# Fitting a helical minibinder to a bacterial nucleotidyltransferase domain

How do you cover a greasy patch of protein when it has positive charges on one side and negative charges on the other? Our target, a bacterial nucleotidyltransferase domain-containing protein, poses this problem. One of its helices mixes hydrophobic side chains with arginines, while the neighboring strands and loops offer exposed backbone and a cluster of aspartates. A binder has to displace water from this surface and compensate the polar groups it buries.

Here is the target: MTREEAIAEAVKLLSQAATPKSIILFGSHARGEAGEESDVDLLVVETSVSDAIAEMVRLRRLLSALRVPVDILVVSEDSFRYWSDTPGNVLYEAAIEGKVLYEAP

And here is the 82-residue minibinder we start from: MAKEELERLLKSENGENKLEAAISFLADLYVEGEISEDELEELVIYVFRYMSGDGEIDEDDKYDAKHTVRSLRKLAPILLAQ

Computed backbone of the complex, before any changes:
């Protein structure tokens, strides 16, 4: 299974296991930086989330067997909107450089 | 006190929730500045070793632990601001 195929399967599983508003791929792998040790991130934006850390761990564990080489980040839609306009944080990076792989209707 | 409370969480009867509760507890301590990043990594590894039994952690658990710590590091500034 290629890295791209594994990421696509991860997005499918995440969209089934949660109710994301969007899932965004970003990080050094998306920029084609030197080194095979890519820092690839999947940002799961949910309409609301009561405990983002617990949700992140739950989703991480669902993907265990897939061994997808990504970091999973979970935030609420409000948090994403607030931080995506402020330089110097990971959500700004996602908004500027990210590729939307999933968007709810 | 942090490790002592962590051990209580890990000894609870709810196996699936042990991991999530333990990591959430550690993440809160890290975000609040109670433990360093190095301490966070050590304690997350301890949690996964505990969940795997007597000091053995399988490759899936190692992978999950590594990426969990990386994710928490990236989110910490945002969690702090709340």
């Amino acid at each position: 299974m290629t890295r791209e195929e594994a990421i696509a399967e991860a997005v499918k599983l995440l969209s089934q296991a949660a109710t994301p508003k969007s899932i965004i791929l970003f990080g050094s792998h998306a920029r084609g930086e030197a080194g095979e040790e890519s820092d690839v991130d999947l940002l799961v934006v949910e309409t609301s989330v009561s405990d983002a850390i617990a949700e992140m761990v739950r989703l991480r564990r669902l993907l265990s067997a897939l061994r997808v080489p990504v970091d999973i980040l979970v935030v609420s839609e409000d948090s994403f909107r607030y931080w995506s306009d402020t330089p110097g944080n990971v959500l700004y990076e996602a908004a500027i450089e990210g590729k939307v792989l999933y968007e709810a209707p | 006190m942090a490790k002592e409370e962590l051990e209580r969480l890990l000894k609870s009867e709810n196996g699936e929730n042990k991991l999530e509760a333990a990591i959430s507890f550690l993440a809160d301590l890290y975000v609040e500045g109670e433990i360093s990043e190095d301490e966070l990594e050590e304690l997350v590894i301890y949690v996964f070793r505990y969940m795997s039994g007597d000091g053995e952690i399988d490759e899936d658990d190692k992978y999950d632990a590594k990426h969990t710590v990386r994710s928490l590091r990236k989110l910490a500034p945002i969690l702090l601001a709340q």

Every structure and every effect on binding here is computed rather than measured. The binder approaches mainly through its second and fourth helices. A script picks the mutations and applies them to the best design so far, which we call the parent sequence.

## The fourth helix and the face it covers

We begin with p.His67Phe, and computed binding stays about level. In the binder's fourth helix, His67 hydrogen bonds to the target's Asp71 and to the backbone of its Val70. Phenylalanine can form neither bond, but it lies against target Arg60, Pro69, Val70 and Asp71, so packing may make up the difference. We keep the starting sequence.

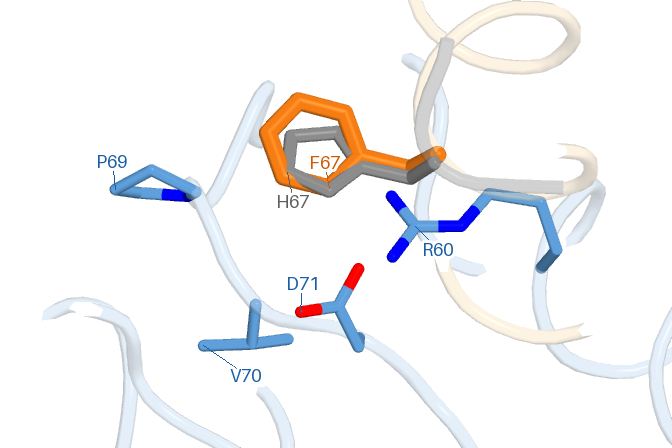
The mutation p.His67Phe is shown with the old side chain in gray, the new one in orange, and target Arg60, Pro69, Val70 and Asp71 in blue. Only one of the repeated predictions is pictured each time, with dashes for its possible hydrogen bonds; the text follows the consensus of the predictions, so the two can differ.

Next comes p.Asp60Glu, which ranks worse. Near the start of the same helix, binder Asp60 touches target Ser64 and forms a salt bridge with target Arg67. Glutamate, one methylene longer, keeps the serine contact and loses the bridge. Contacts also shift elsewhere, so we cannot pin the decline on that bridge.

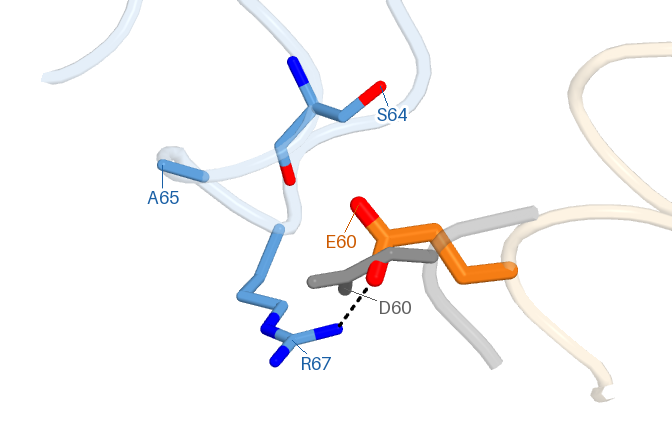
Here p.Asp60Glu appears beside target Ser64, Ala65 and Arg67.

With p.Thr68Ile, computed binding goes up sharply. The binder's Thr68 only grazes Met56, Val57 and Arg60 on the target helix, whereas isoleucine settles against them. Both side chains are beta-branched, but isoleucine is larger and has no hydroxyl to bury. It probably fills an underused hydrophobic space, bounded in part by the arginine's aliphatic stem. This design becomes the parent sequence.

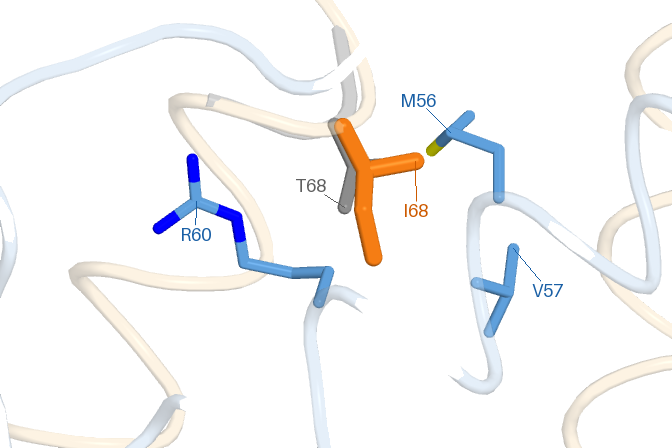
Target Met56, Val57 and Arg60 are drawn around p.Thr68Ile.

## The flanking loops and the acidic cluster

The pair p.Tyr63Ala + p.Ile78Val ranks about the same as the new parent. Binder Tyr63 rests on the target's loop residues Arg67 and Val68 and hydrogen bonds to their backbone; alanine gives all of that up. At the helix's far end, binder Val78 retains isoleucine's contacts with target Trp83, Asn89 and Leu91, suggesting that a slightly smaller hydrophobe can serve there. In a tie, the parent stays.

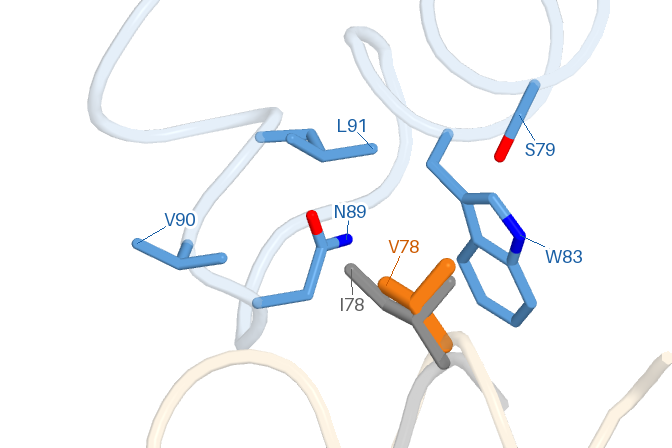
This view shows p.Ile78Val with target Ser79, Trp83, Asn89, Val90 and Leu91.

For p.Tyr63Met + p.Leu79Gln, the predicted effect is neutral. Methionine lies against target Arg67 and Pro69 without the tyrosine's hydrogen bonds, and glutamine lets go of target Ile53, which binder Leu79 touches. Meanwhile, binder Asp64 gains a salt bridge with target Arg60. Either the lost contacts contribute little or such adjustments offset them.

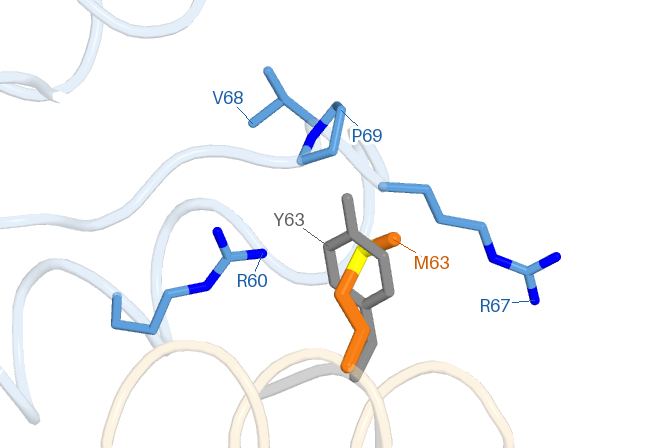
We see p.Tyr63Met alongside target Arg60, Arg67, Val68 and Pro69.

Combining p.Glu20Gln + p.Asp60Glu leaves computed binding essentially unchanged. On the binder's second helix, Gln20 stays against target Ala54 and Val57 but loses the glutamate's contact with target Arg58. Binder Glu60 again lacks the bridge to target Arg67, touching target Ser64 and Ala65. That bridge seems dispensable in this setting.

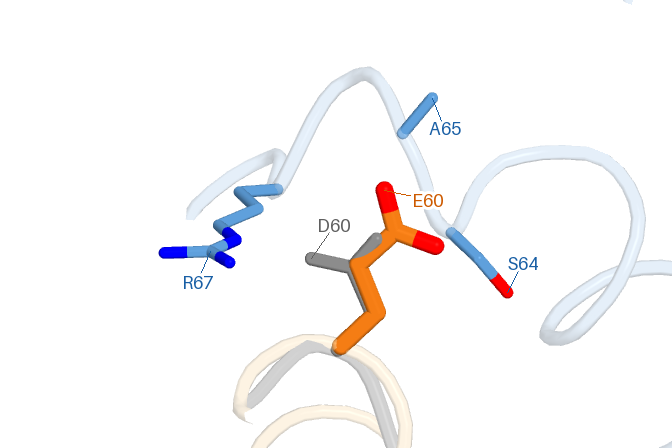
The p.Asp60Glu mutation from this pair is pictured with target Ser64, Ala65 and Arg67.

A design carrying p.Asp60Gly + p.Lys74Glu is less likely to bind, by the model. Glycine gives up the contacts with target Ser64 and Arg67. Binder Lys74 forms salt bridges with target Asp41 and Asp71, while its replacement touches only target Val90. A negative charge near those aspartates is a plausible cost, though glycine could also loosen the helix.

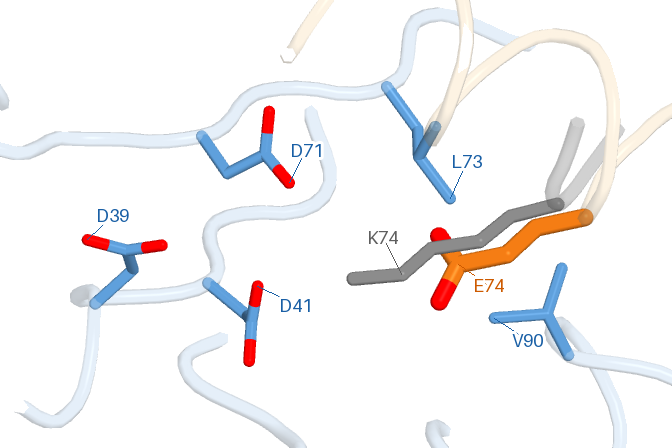
Target Asp39, Asp41, Asp71, Leu73 and Val90 accompany p.Lys74Glu.

With p.Ile23Thr + p.Lys74Tyr, computed binding goes down steeply. Binder Thr23 keeps isoleucine's contact with target Val57 and adds target Ile53, bringing a hydroxyl to a nonpolar surface. Tyrosine spreads over target Asp71, Leu73 and Val90, but the lysine's salt bridges are gone. Packing may be a poor substitute for charge here, although either mutation could be responsible.

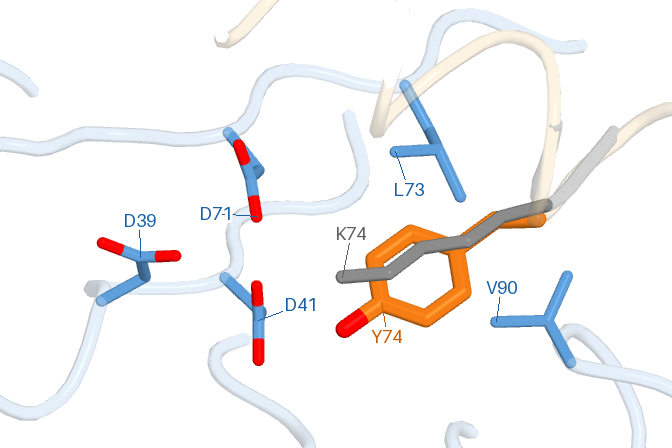
Here p.Lys74Tyr is drawn among target Asp39, Asp41, Asp71, Leu73 and Val90.

The predicted effect of p.Arg70Pro + p.Ile78Tyr is negative. Binder Arg70 pairs with target Asp71 and hydrogen bonds to the backbone of target Ser38. Proline does neither, and it lacks the amide hydrogen that a helix normally uses. Binder Tyr78 keeps target Trp83 and Asn89, exchanging target Leu91 for packing and a backbone hydrogen bond at Val90. Proline is the natural suspect, but it is not tested alone.

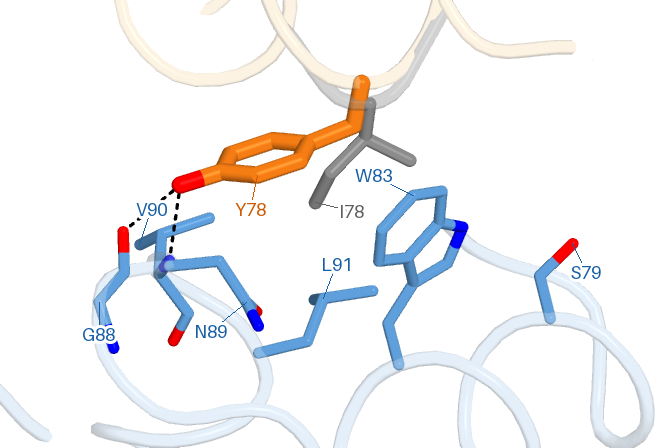
The close-up shows p.Ile78Tyr with target Ser79, Trp83, Gly88, Asn89, Val90 and Leu91.

On its own, p.Tyr63Glu makes no clear difference to the ranking. Glutamate finds no lasting partner, so the tyrosine's interactions with target Arg67 and Val68 disappear. Binder Asp64 picks up target Arg60, and binder His67 picks up target Pro69 and Val70. Together with the alanine and methionine designs, this suggests that neighbors can cover for binder position 63.

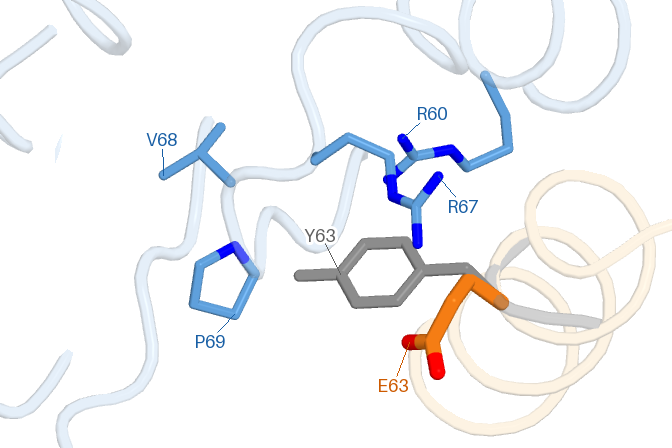
Target Arg60, Arg67, Val68 and Pro69 are shown near p.Tyr63Glu.

## The target's arginine-rich helix and the strand beside it

Now take p.Ile23Gln + p.Ser24Asn, which is predicted to diminish binding. Locally, little changes: binder residue 23 still touches target Val57, and binder residue 24 still hydrogen bonds to target Asp51. Farther away, the binder's Leu19, Glu20 and Ile68 lose contact with the target's Arg61, Val57 and Met56, respectively. The longer polar side chains may disturb how the helices sit together.

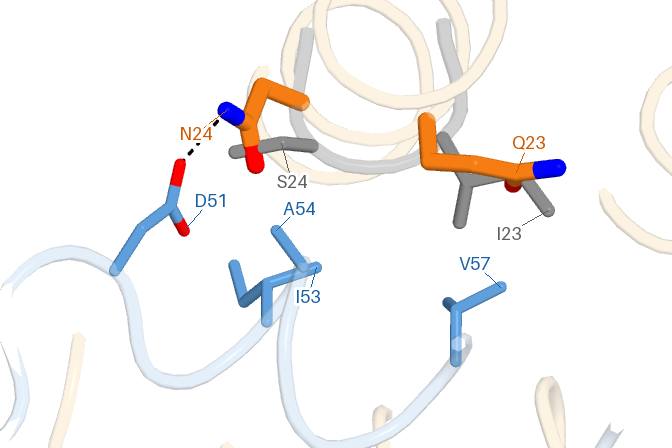
Both p.Ile23Gln and p.Ser24Asn appear with target Asp51, Ile53, Ala54 and Val57.

The design with p.Phe48Glu + p.Asp64Tyr ranks far worse. Phe48, on the binder's third helix, leans on target Arg61, and glutamate does not hold that contact. Binder Asp64 forms a salt bridge with the same arginine and a hydrogen bond with target Ser64; tyrosine merely lies against target Arg60 and Arg61. Binder Asp61 loses its bridge too. Dismantling this network around target Arg61 probably explains the drop, though we cannot divide the blame.

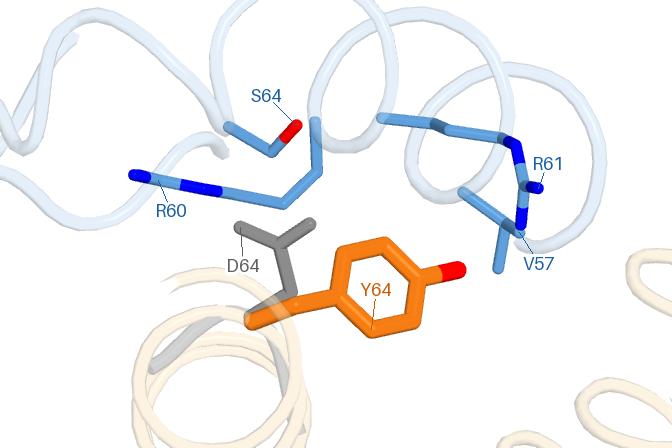
This view places p.Asp64Tyr beside target Val57, Arg60, Arg61 and Ser64.

Computed binding holds steady with p.Asp61Ser + p.Leu79Glu. Serine replaces the binder aspartate's salt bridge to target Arg61 with a hydrogen bond, which may suffice while binder Asp64 supplies a charge. Binder Glu79 loses the leucine's contact with target Ile53, as glutamine does, again without evident cost.

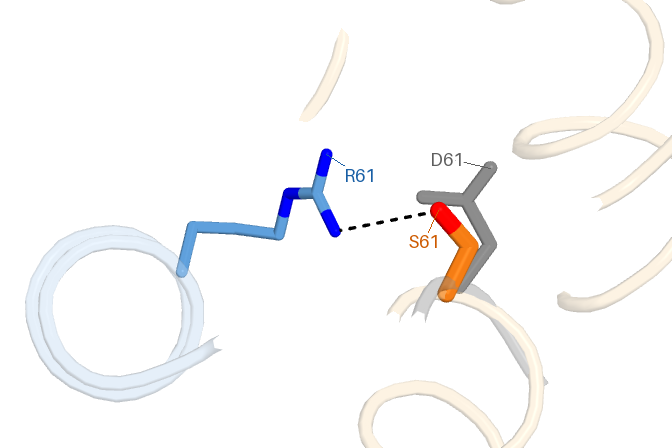
Target Arg61 is drawn next to p.Asp61Ser.

For p.His67Glu, the predicted effect is negative. The histidine's hydrogen bonds to target Val70 and Asp71 are lost, and the new carboxylate sits close to target Asp39 and Asp71. Remember that phenylalanine also loses those bonds, yet is tolerated in the starting sequence. Repulsion between like charges is therefore the likelier explanation.

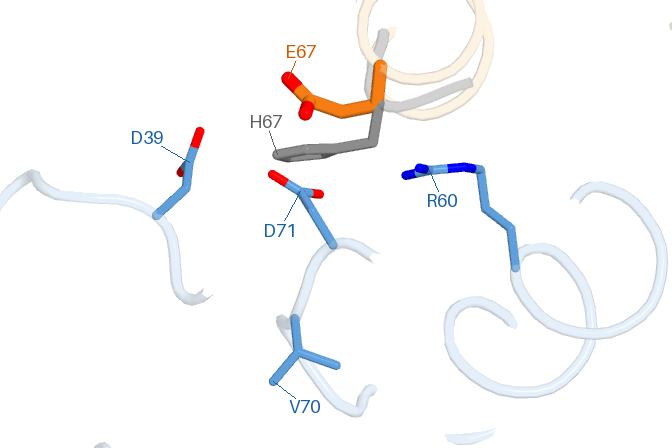
We see p.His67Glu with target Asp39, Arg60, Val70 and Asp71.

The single mutation p.Asp60Glu comes up again, now in the parent containing Ile68, and it ranks about the same. As before, glutamate keeps target Ser64 and loses the bridge to target Arg67. These contacts do not explain why the outcomes differ, but evidently a result need not transfer from one parent sequence to another.

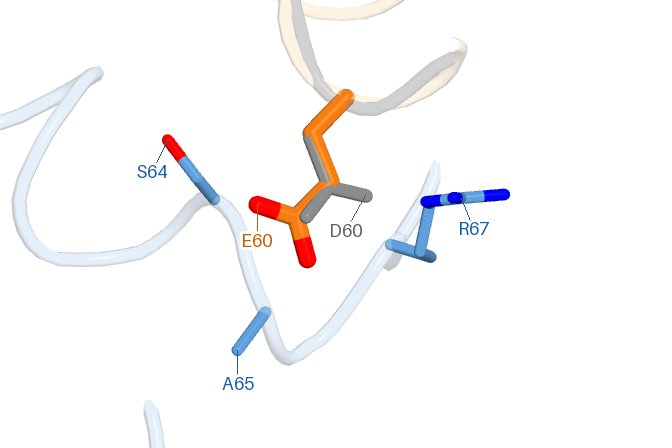
Target Ser64, Ala65 and Arg67 are pictured with p.Asp60Glu.

Computed binding goes down with p.Asp64Gly + p.Leu79Met. Methionine preserves the leucine's contact with target Ile53. Glycine, however, hardly reaches target Arg60, and it forfeits the aspartate's salt bridge to target Arg61 and hydrogen bond to target Ser64. Since binder position 79 tolerates harsher changes, the glycine is the more probable cause, through lost contacts or a more flexible helix.

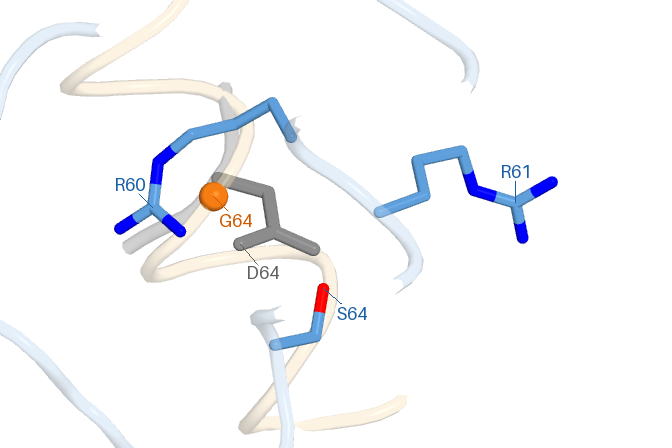
Here p.Asp64Gly is shown with target Arg60, Arg61 and Ser64.

## Where the second and fourth helices meet the target

By the model, p.Glu20His + p.Ile78Ala makes the design much less likely to bind. Histidine touches target Ala54, Val57 and Arg58, just as glutamate does. Binder Ala78 still reaches target Trp83 but loses target Asn89 and Leu91, which both isoleucine and valine cover. This points toward too small a side chain at position 78, although a cost from histidine remains possible.

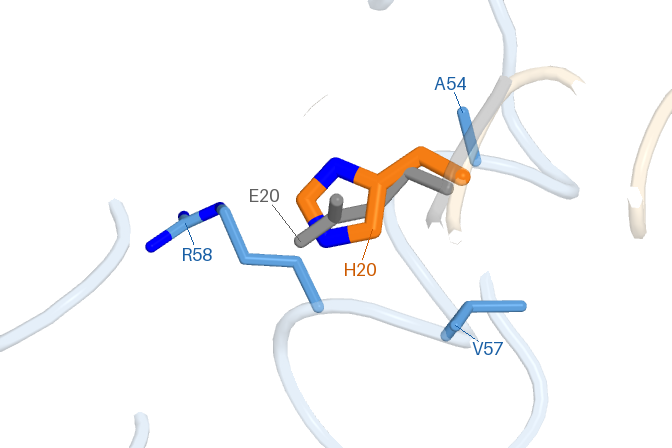
The mutation p.Glu20His appears beside target Ala54, Val57 and Arg58.

Reversing a charge with p.Glu20Arg has a neutral predicted effect. Arginine lies along the same target residues as glutamate: Ala54, Val57 and Arg58. We might expect repulsion from that last one, but binder position 20 seems to rely more on its aliphatic stem than on its charged tip. The parent sequence is unchanged.

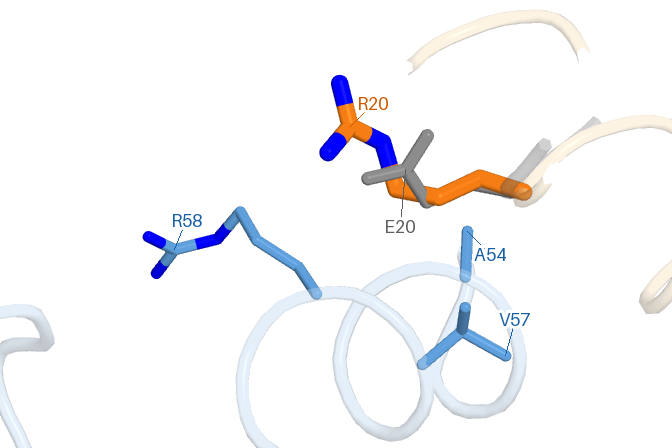
Target Ala54, Val57 and Arg58 are drawn with p.Glu20Arg.

The combination p.Asp60Ser + p.Leu72Ile is predicted to boost binding. Serine hydrogen bonds to target Arg67 in place of the aspartate's salt bridge, and no longer touches target Ser64. Binder Ile72 stays against target Ile53 but gives up the leucine's contact with target Met56. These contacts offer no obvious reason for the gain, and neither mutation is tested alone. Both are carried forward.

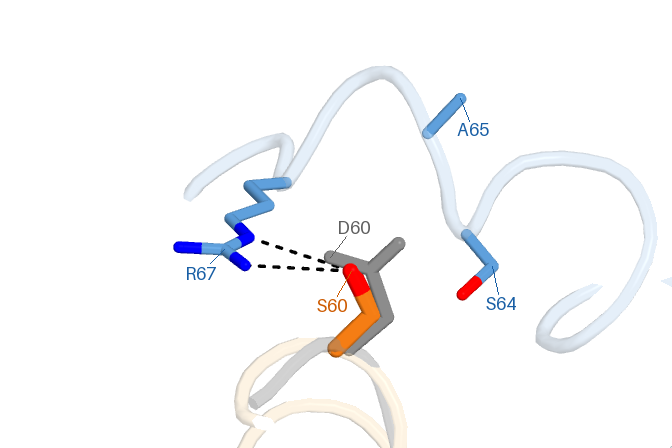
This close-up shows p.Asp60Ser with target Ser64, Ala65 and Arg67.

## The whole interface

The best design overall carries p.Asp60Ser + p.Thr68Ile + p.Leu72Ile. It ranks far better than the starting sequence, and its interface is predicted with confidence.

Here is its sequence: MAKEELERLLKSENGENKLEAAISFLADLYVEGEISEDELEELVIYVFRYMSGDGEIDESDKYDAKHIVRSIRKLAPILLAQ

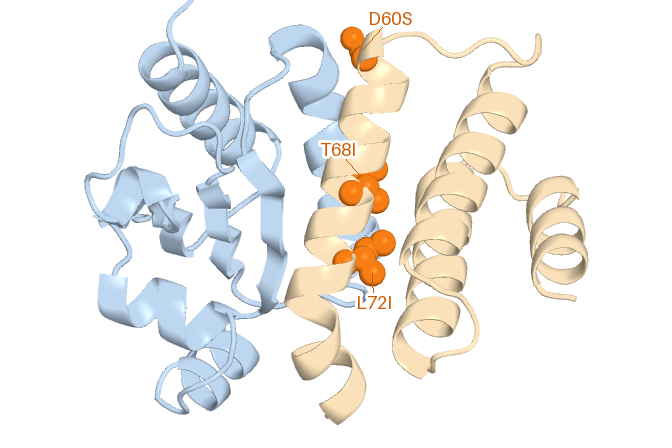
The whole final complex shows the target in pale blue and the binder in pale orange, with side chains that differ from the start as orange spheres.

So what does this target want from a binder? Most clearly, the predictions favor a hydrophobic side chain at binder position 68, where isoleucine fits against target Met56, Val57 and Arg60. Around it, the best design keeps binder Ile23 on target Val57 and places binder Ile72 on target Ile53. At binder position 78, they favor isoleucine or valine, reaching target Trp83, Asn89 and Leu91.

The predictions also favor matching the charges on either side. That means keeping binder Asp64, with Phe48 nearby, against target Arg61, and binder Arg70 and Lys74 against the target's aspartates. Between them, binder position 67 accepts histidine or, in the starting sequence, phenylalanine, while glutamate is disfavored. Other things to avoid are an acid or aromatic at 74, proline at 70, glycine or tyrosine at 64, alanine or tyrosine at 78, and polar replacements at 23, though these warnings all rest on paired mutations.

Binder positions 20, 61, 63 and 79 appear to leave room for variation. Position 60 depends on context, with serine favored when it comes together with Ile72. The predictions favor experimenting at those edges while keeping the hydrophobic center filled and the charges that flank it paired.